# Reading a Helical Binder on a Nucleotidyltransferase

One phenylalanine gives this site its character. It is the only aromatic residue in the patch, it lies on a strand, and it sits beside a helix that offers both greasy and charged side chains. What should a binder place against such a surface?

The target is a putative nucleotidyltransferase from Clostridiaceae, and the sequence shown may be one domain of it. The binder is a 65-residue minibinder built mostly of helices. Every structure and every outcome below is computed; none has been measured.

Target sequence: MQDYVLNEIKEIAIKYEVEKVVLFGSRARGDHSETSDYDIAIFEKDLSLISKTLLCSDIEEIHTLKKIDVVFVNKDLNDKVMENIKNEGVVIYEQARNQTD

Starting binder sequence: SNEYEQAKIAALMIIQRGYLKEGYSKKQIKKIPEEISDEDLKEIAEDEGLDFEIVLEAKKEIVNE

Here is the predicted structure of the unmutated complex.
Amino acid sequence: MQDYVLNEIKEIAIKYEVEKVVLFGSRARGDHSETSDYDIAIFEKDLSLISKTLLCSDIEEIHTLKKIDVVFVNKDLNDKVMENIKNEGVVIYEQARNQTD
Amino acid sequence: SNEYEQAKIAALMIIQRGYLKEGYSKKQIKKIPEEISDEDLKEIAEDEGLDFEIVLEAKKEIVNE
């Protein structure tokens, strides 16, 4: 994996034991610019609020000027964002034992 | 709702940043929700320009986890 920001996000995902991380949006489609946001969807099962907060804080500390938009996928996340994740998402990290999304 | 959860996360990140700047470790910060009084939390929320009800609900959720 040659993208520095995505490598850092993968390391953070491992640290917090999330189930899956999906890149979506323009960077997943390949129609992005160098200044485009990173759109990141995090699949987790029972991550506590404090852990979600610390995860987001770690992502914010990545040494980049680019904006990293994080969403946690749950039952209330539906509509257009969920369609984008499903149709164009690129899995950048996934635990070996995850059988559900 | 997802928007309500994001508001709680955003508020907590601002407070955590304040503690990190004061030299607290992340391990110490994880313990603060169980130790901080509601009165002290209200002062922090006012100082940071945060909605106290959102911050209080976030604290309660963490304590009950």

The phenylalanine is the target's Phe72, flanked on its strand by Val70 and Val71. The neighboring helix presents Leu49, Ile50, Lys52, Thr53, Leu54 and Cys56, then turns polar and acidic at Ser57, Asp58, Glu60 and Glu61.

In the starting model, the binder's first helix covers most of this ground. Its Ile9 lies against the target's Leu49, Lys52, Cys56 and Phe72, and its Leu12 against Leu49 and Thr53. Binder Asn2 hydrogen-bonds to the backbone of Phe72. Around the acidic end, binder Arg17 pairs with Glu60 and binder Lys26 with Asp58. This starting design is the first running best. For each replacement, try to guess the answer before reading on.

## 1. p.Lys8Pro + p.Leu12Val + p.Glu61Pro

Would you expect p.Lys8Pro + p.Leu12Val + p.Glu61Pro to loosen this binder's hold on the target?

Prediction: Yes, it loosens by a wide margin, and the starting design remains the running best. All three binder residues touch the target's Leu49 beforehand, and Leu12 also covers Thr53. Afterward, the model no longer places the binder reliably, so the new contacts can't be read. A likely reason is that proline fits poorly inside a helix, and both prolines fall within one. The set doesn't show how much the smaller valine contributes.

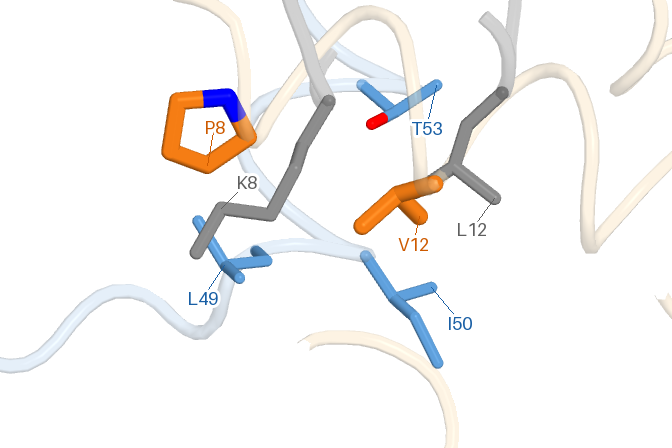
Close-up of p.Lys8Pro and p.Leu12Val near the target's Leu49, Ile50 and Thr53, with the old side chains gray, the new ones orange and the target's residues blue. Dashes in these pictures mark polar contacts in a single prediction; the text counts only contacts that most of the models share.

## 2. p.Leu12Ala + p.Lys30Arg + p.Ala58Leu

Is p.Leu12Ala + p.Lys30Arg + p.Ala58Leu expected to increase the affinity of the binder for the target?

Prediction: No; a large decrease is expected, and the starting design is kept. Leu12 on the first helix fills space against the target's Leu49 and Thr53. Lys30 on the second helix rests on Leu54, while Ala58 on the last helix only grazes Leu49. With the replacements, the binding position becomes uncertain. Alanine is much smaller than leucine, so lost greasy cover over Leu49 may be part of the cause, though the three changes are not separated.

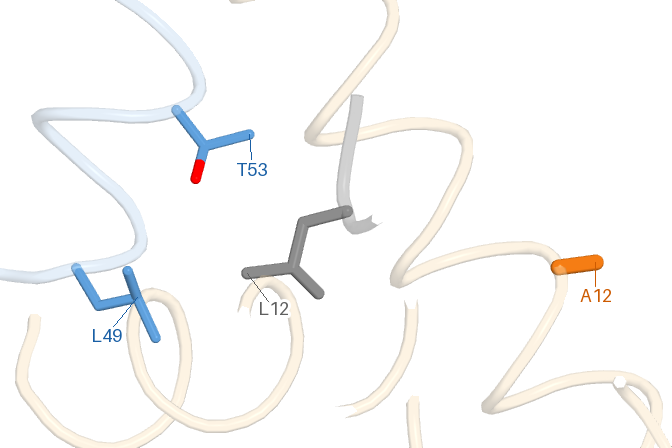
Close-up of p.Leu12Ala, laid onto the earlier design's pose, with the target's Leu49 and Thr53.

## 3. p.Leu20Arg + p.Lys26Tyr

Is binding to the target worse or better with p.Leu20Arg + p.Lys26Tyr?

Prediction: Much worse, so the running best is still the starting design. Leu20, on the first helix, has only a slight contact with the target's Glu61. Lys26, on the second, does more: it lies along Leu54 and forms a salt bridge with Asp58, despite sitting near the binder's own Lys15. No dependable arrangement survives the change. Tyrosine carries no positive charge to answer Asp58, which may matter here, but the arginine arrives at the same time and its share is unknown.

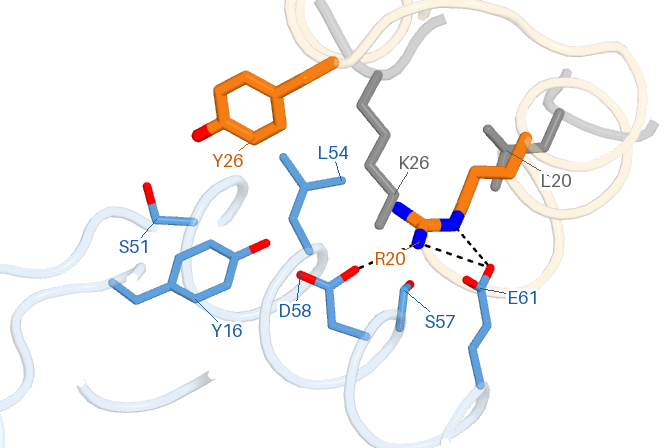
Close-up of p.Leu20Arg and p.Lys26Tyr, with the target's Leu54, Ser57, Asp58 and Glu61 among the residues drawn.

## 4. p.Ala58Ile + p.Glu61Asp + p.Glu65Arg

Would you expect p.Ala58Ile + p.Glu61Asp + p.Glu65Arg to loosen this binder's hold on the target?

Prediction: Yes, it loosens greatly, and the starting design carries on unchanged. These residues lie along the binder's last helix and the tail after it. Before the change, Ala58 brushes the target's Leu49 and Glu61 packs against it. Glu65 touches Ser48, and its side chain hydrogen-bonds to the backbone of Leu49. The new model gives no trustworthy contacts. One possible reason is that arginine reverses the charge at position 65, putting that hydrogen bond at risk; the other two replacements could equally be involved.

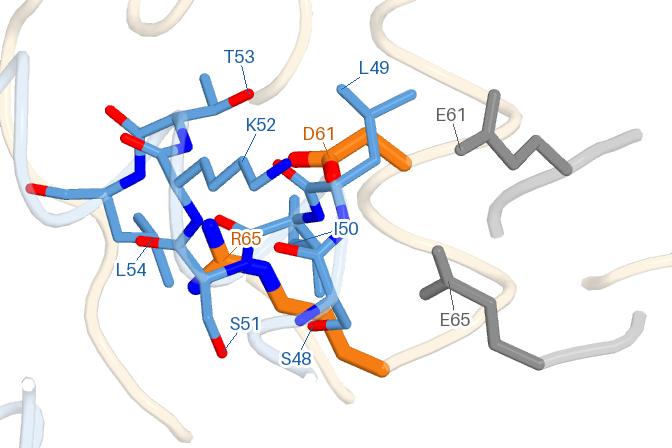
Close-up of p.Glu61Asp and p.Glu65Arg, laid onto the earlier design's pose, with the target's Ser48, Leu49 and Ile50 among the residues drawn.

## 5. p.Ile9Thr + p.Arg17Ser + p.Ala58Tyr

Is p.Ile9Thr + p.Arg17Ser + p.Ala58Tyr expected to increase the affinity of the binder for the target?

Prediction: No; a steep decrease is expected, and the starting design stays in front. Ile9 sits at the center of the first helix's contact, against the target's Leu49, Lys52, Cys56 and Phe72. Arg17, further along, pairs with Glu60, and Ala58 lies at the edge of Leu49. The model can't settle on a pose for the changed binder. Threonine is smaller and more polar than isoleucine, which probably suits the greasy surface around Phe72 less well. The lost arginine and the added tyrosine remain possible causes too.

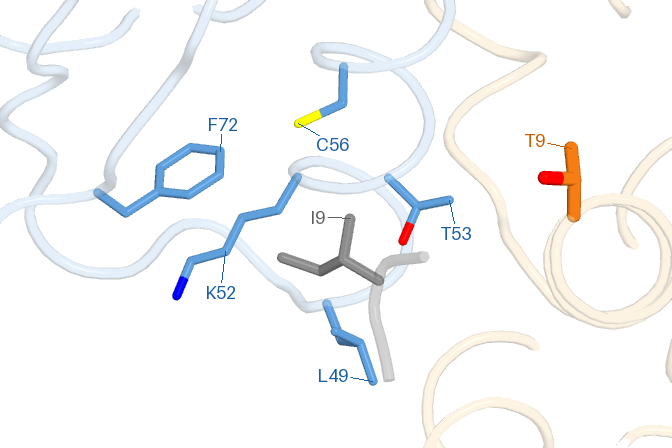
Close-up of p.Ile9Thr, laid onto the earlier design's pose, with the target's Leu49, Lys52, Thr53, Cys56 and Phe72.

## 6. p.Ile32Lys + p.Glu53Lys

Is binding to the target worse or better with p.Ile32Lys + p.Glu53Lys?

Prediction: Far worse, and the starting design is retained once more. Ile32 is on the binder's second helix and Glu53 on its last, and neither has a lasting contact with the target. The altered binder has no reliable predicted position. The contacts therefore don't explain the drop. Both replacements add positive charge, but nothing here shows whether that is the cause, or which of the two matters.

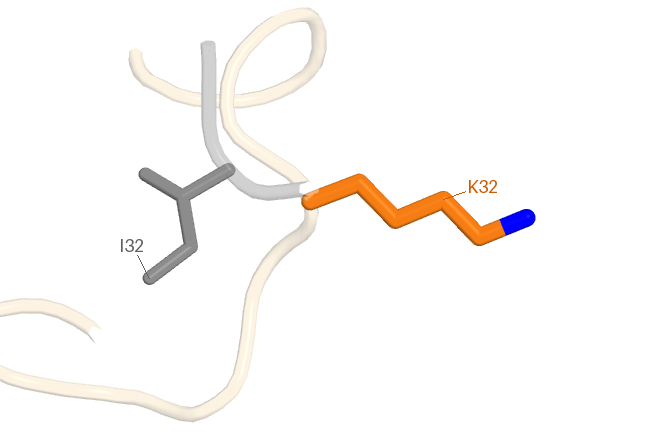
Close-up of p.Ile32Lys, laid onto the earlier design's pose, with no target residue close enough to be drawn.

## 7. p.Ala10Glu + p.Pro33Phe + p.Glu65Gln

Would you expect p.Ala10Glu + p.Pro33Phe + p.Glu65Gln to loosen this binder's hold on the target?

Prediction: No, it tightens it, and this design becomes the running best. Ala10 makes no steady contact before the change, and neither does its glutamate replacement. Position 33, on the second helix, goes from no contact to packing against the target's Ile50. Gln65 still touches Ser48 but loses the hydrogen bond to the backbone of Leu49. Elsewhere, binder Lys26 gains a hydrogen bond to Ser57 while Lys30 leaves Leu54. The large, greasy phenylalanine suits Ile50 and may account for some of the gain, but the three replacements are untested alone.

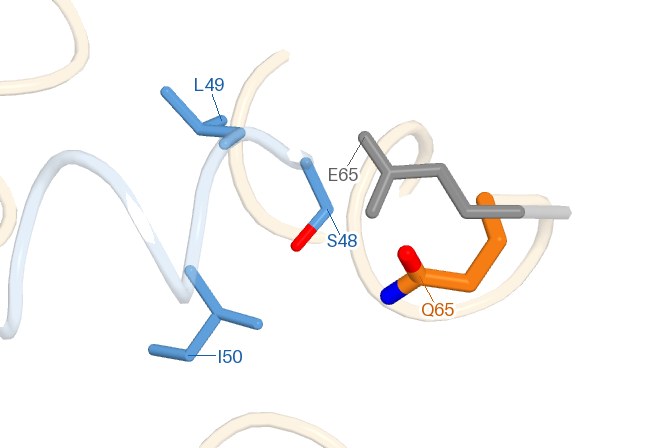
Close-up of p.Glu65Gln with the target's Ser48, Leu49 and Ile50.

## 8. p.Ser1Thr + p.Phe33Tyr + p.Ala58Leu

Is p.Ser1Thr + p.Phe33Tyr + p.Ala58Leu expected to increase the affinity of the binder for the target?

Prediction: No; a large decrease is expected, and the design carrying Phe33 remains the running best. Ser1, at the binder's loose start, barely reaches the target's Asp76. Phe33 covers Ile50, and Ala58 skims Leu49. Afterward the pose is too uncertain to interpret. Tyrosine keeps the aromatic ring but adds a polar hydroxyl, which may be less welcome beside Ile50. That is only one candidate, since leucine at position 58 also enlarges a small side chain.

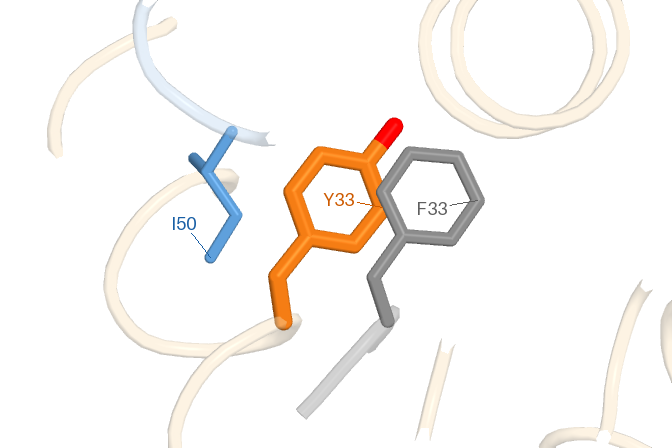
Close-up of p.Phe33Tyr with the target's Ile50.

## 9. p.Arg17Gln + p.Gln65Phe

Is binding to the target worse or better with p.Arg17Gln + p.Gln65Phe?

Prediction: Worse, and by a lot; the running best does not change. Arg17 on the first helix forms a salt bridge with the target's Glu60, and Gln65 in the tail rests on Ser48. With both replaced, the model loses confidence in where the binder sits. Glutamine is neutral, so it can't repeat the charge pairing with Glu60, a plausible contributor. The bulky phenylalanine beside small, polar Ser48 is another, and the pair leaves the two entangled.

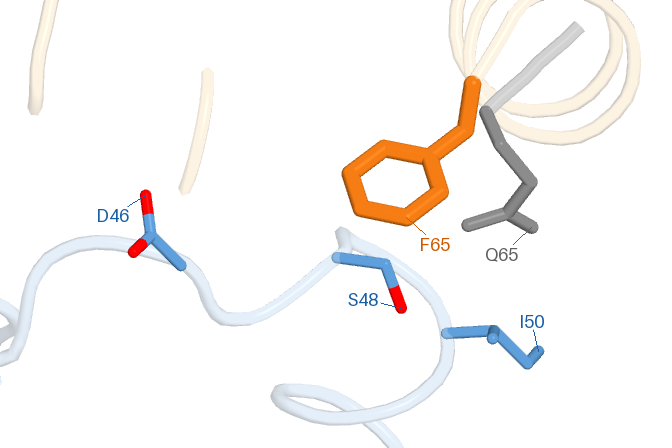
Close-up of p.Gln65Phe with the target's Asp46, Ser48 and Ile50.

## 10. p.Lys26Arg + p.Glu61Lys

Would you expect p.Lys26Arg + p.Glu61Lys to loosen this binder's hold on the target?

Prediction: Yes, it loosens strongly, and the earlier design is kept. In the running best, binder Lys26 lies on the target's Leu54, hydrogen-bonds to Ser57 and pairs with both Asp58 and the target's own Glu61. The binder's Glu61 is a different residue, on the last helix, and packs on Leu49. No firm pose follows the change. Arginine keeps the positive charge at position 26, so charge loss there can't be the reason. The reversed charge at binder position 61 may be, though this remains unproven.

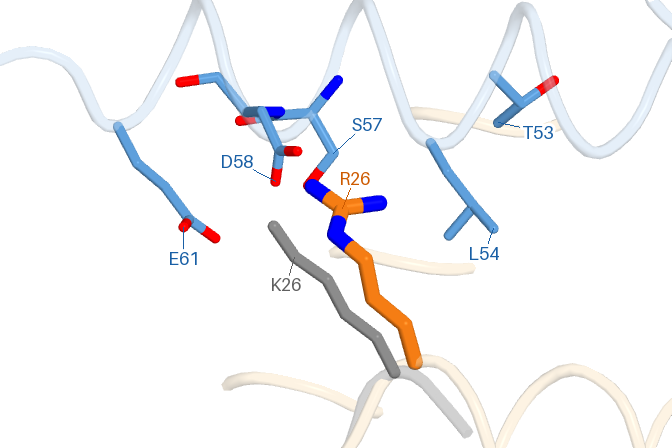
Close-up of p.Lys26Arg, laid onto the earlier design's pose, with the target's Thr53, Leu54, Ser57, Asp58 and Glu61.

## 11. p.Glu53Lys

Is p.Glu53Lys expected to increase the affinity of the binder for the target?

Prediction: No; no real change is expected, and the running best is left as it is. Glu53 lies on the last helix without a steady target contact, and the lysine has none either. A residue this far from the interface plausibly has little direct influence, even when its charge is reversed.

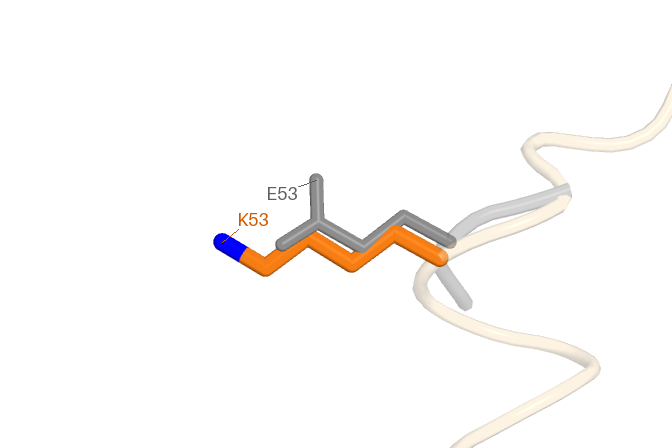
Close-up of p.Glu53Lys, with no target residue close enough to be drawn.

## 12. p.Met13Phe + p.Gln16Ile + p.Glu39Asp

Is binding to the target worse or better with p.Met13Phe + p.Gln16Ile + p.Glu39Asp?

Prediction: Neither; it is about the same, and this design is not carried forward. On the first helix, Met13 touches the target's Thr53, Cys56 and Ser57, and its phenylalanine replacement keeps all but Cys56. Gln16 gives up a hydrogen bond to Ser57, while Ile16 packs on Thr53 instead. Position 39 stays clear of the target throughout. Nearby, binder Leu12 and Lys26 gain contact with Ile50, and Leu20 with Leu54, but Ile9 leaves Leu49, Arg17 loses its salt bridge with Glu60 and Lys26 its hydrogen bond to Ser57. Greasy gains may roughly offset polar losses.

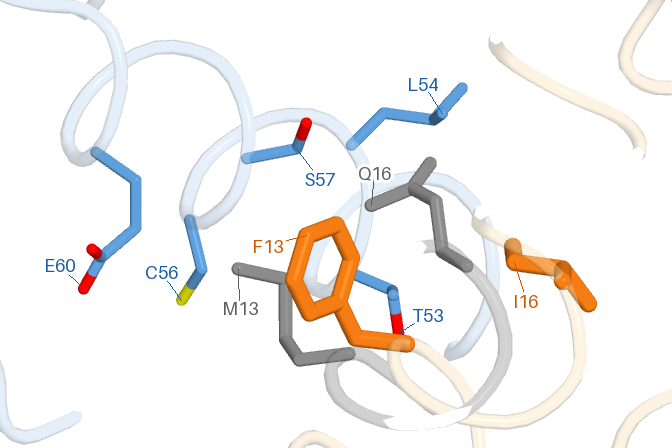
Close-up of p.Met13Phe and p.Gln16Ile with the target's Thr53, Leu54, Cys56, Ser57 and Glu60.

## 13. p.Gln6Ile + p.Leu12Met

Would you expect p.Gln6Ile + p.Leu12Met to loosen this binder's hold on the target?

Prediction: Yes, it loosens markedly, and the running best stands. Gln6, near the start of the first helix, makes only light contact with the target's Val70 and Phe72. Leu12 packs on Leu49 and Thr53. After the change, the contacts can't be trusted. Methionine is still greasy and similar in size to leucine, so simple chemistry doesn't account for so large a drop, and the isoleucine at position 6 may share in it.

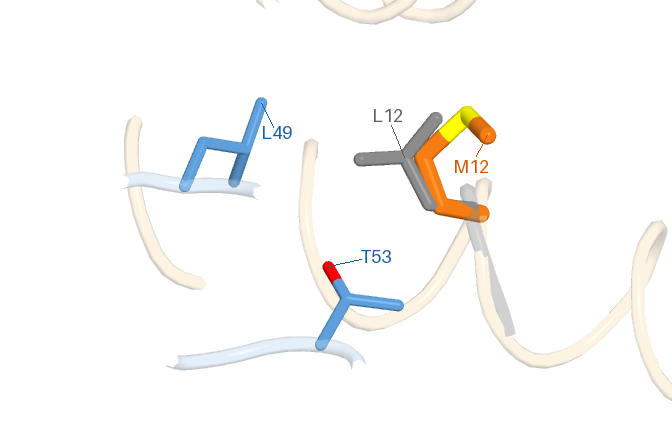
Close-up of p.Leu12Met with the target's Leu49 and Thr53.

## 14. p.Ile32Lys

Is p.Ile32Lys expected to increase the affinity of the binder for the target?

Prediction: Yes, a large increase is expected, and this design becomes the running best. Neither Ile32 nor Lys32 holds a steady contact with the target. Around it, binder Ile29 gains packing on Leu54, while Ile9 loses Leu49. That modest exchange doesn't explain the size of the gain. The same replacement accompanied a steep drop in design 6, but there it came with p.Glu53Lys and on the starting sequence, so its effect may depend on its surroundings.

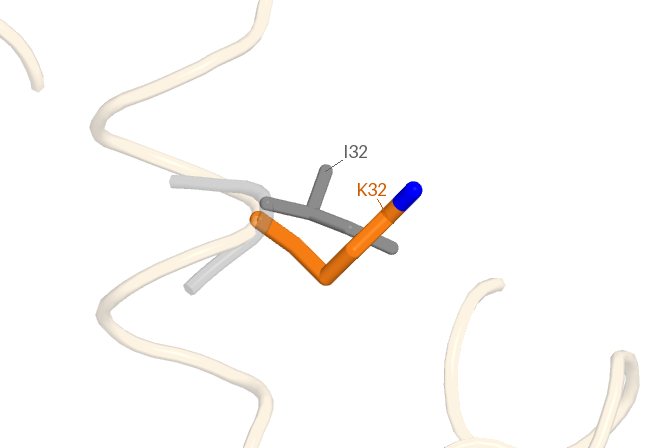
Close-up of p.Ile32Lys, with no target residue close enough to be drawn.

## 15. p.Leu12Lys

Is binding to the target worse or better with p.Leu12Lys?

Prediction: Much worse, and the design with Lys32 stays the running best. Leu12 packs on the target's Leu49 and Thr53; with lysine there, the binder has no dependable pose. This replacement comes alone, so the predicted loss belongs to it. Lysine's charge is probably a poor match for greasy Leu49.

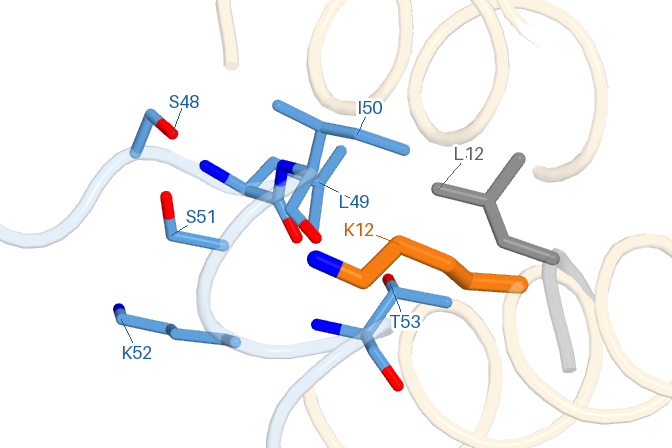
Close-up of p.Leu12Lys, laid onto the earlier design's pose, with the target's Leu49, Ile50 and Thr53 among the residues drawn.

## 16. p.Met13Val + p.Val55Ala

Would you expect p.Met13Val + p.Val55Ala to loosen this binder's hold on the target?

Prediction: No, it tightens it, and this design becomes the running best. Met13 reaches the target's Thr53, Cys56, Ser57 and Glu60, whereas the smaller Val13 keeps only Thr53. Position 55, on the last helix, has no steady target contact either way. Binder Glu5 loses its salt bridge with Lys52, but the side chain of Gln6 gains hydrogen bonds to the backbones of Val70 and Phe72. Those new bonds may help offset the lost contacts, though the pair doesn't reveal which replacement matters.

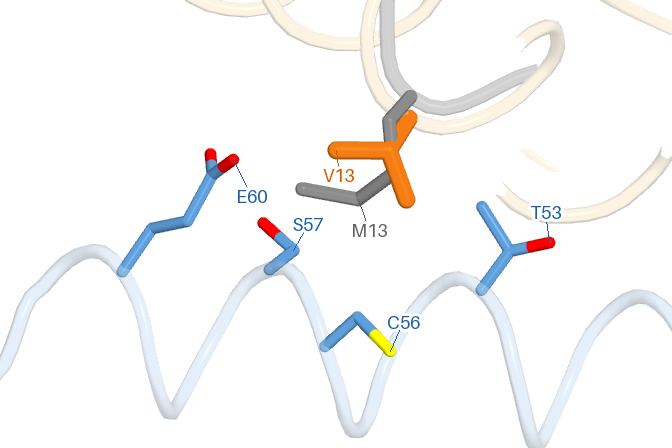
Close-up of p.Met13Val with the target's Thr53, Cys56, Ser57 and Glu60.

## The final design

The last design is the overall best, predicted to bind far better than the start, with a confidently modelled interface.

Final binder sequence: SNEYEQAKIEALVIIQRGYLKEGYSKKQIKKKFEEISDEDLKEIAEDEGLDFEIALEAKKEIVNQ

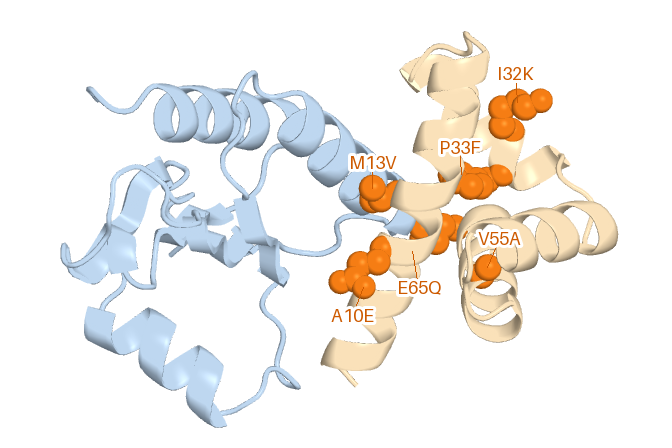
The whole final complex, with the target pale blue, the binder pale orange and the side chains that differ from the start shown as orange spheres.

## What this target wants from a binder

The predictions favor a greasy center on the binder's first helix. Leucine at position 12 is the clearest case: lysine alone is predicted to be very damaging, and valine, alanine and methionine each appear in failing sets. Ile9 belongs against Lys52 and Phe72; threonine was tried only in company, and that set fell sharply. Position 13 looks more tolerant, since valine sits in an improved design and phenylalanine in an unchanged one.

Near the strand, polar side chains that reach the backbone are favored: Asn2 at Phe72, and Gln6 at Val70 and Phe72. At the acidic end, positive charge suits Asp58, Glu60 and Glu61, supplied by Arg17 and Lys26. Yet arginine at 26 appears in a failing pair, so charge alone may not be enough, and design 12 holds level without the Arg17 bridge.

On the second helix, a greasy aromatic at position 33 fits Ile50, with phenylalanine in the improved set and tyrosine in a failing one. In the tail, glutamine at 65 is compatible with the best design, while arginine and phenylalanine appear only in poor sets.

The predictions also advise against prolines within the contacting helices, and counsel caution about changing binder Glu61 or enlarging Ala58, though neither was tested alone. Finally, positions away from the target still deserve testing: Lys32 touches nothing steadily, yet it brings a large predicted gain.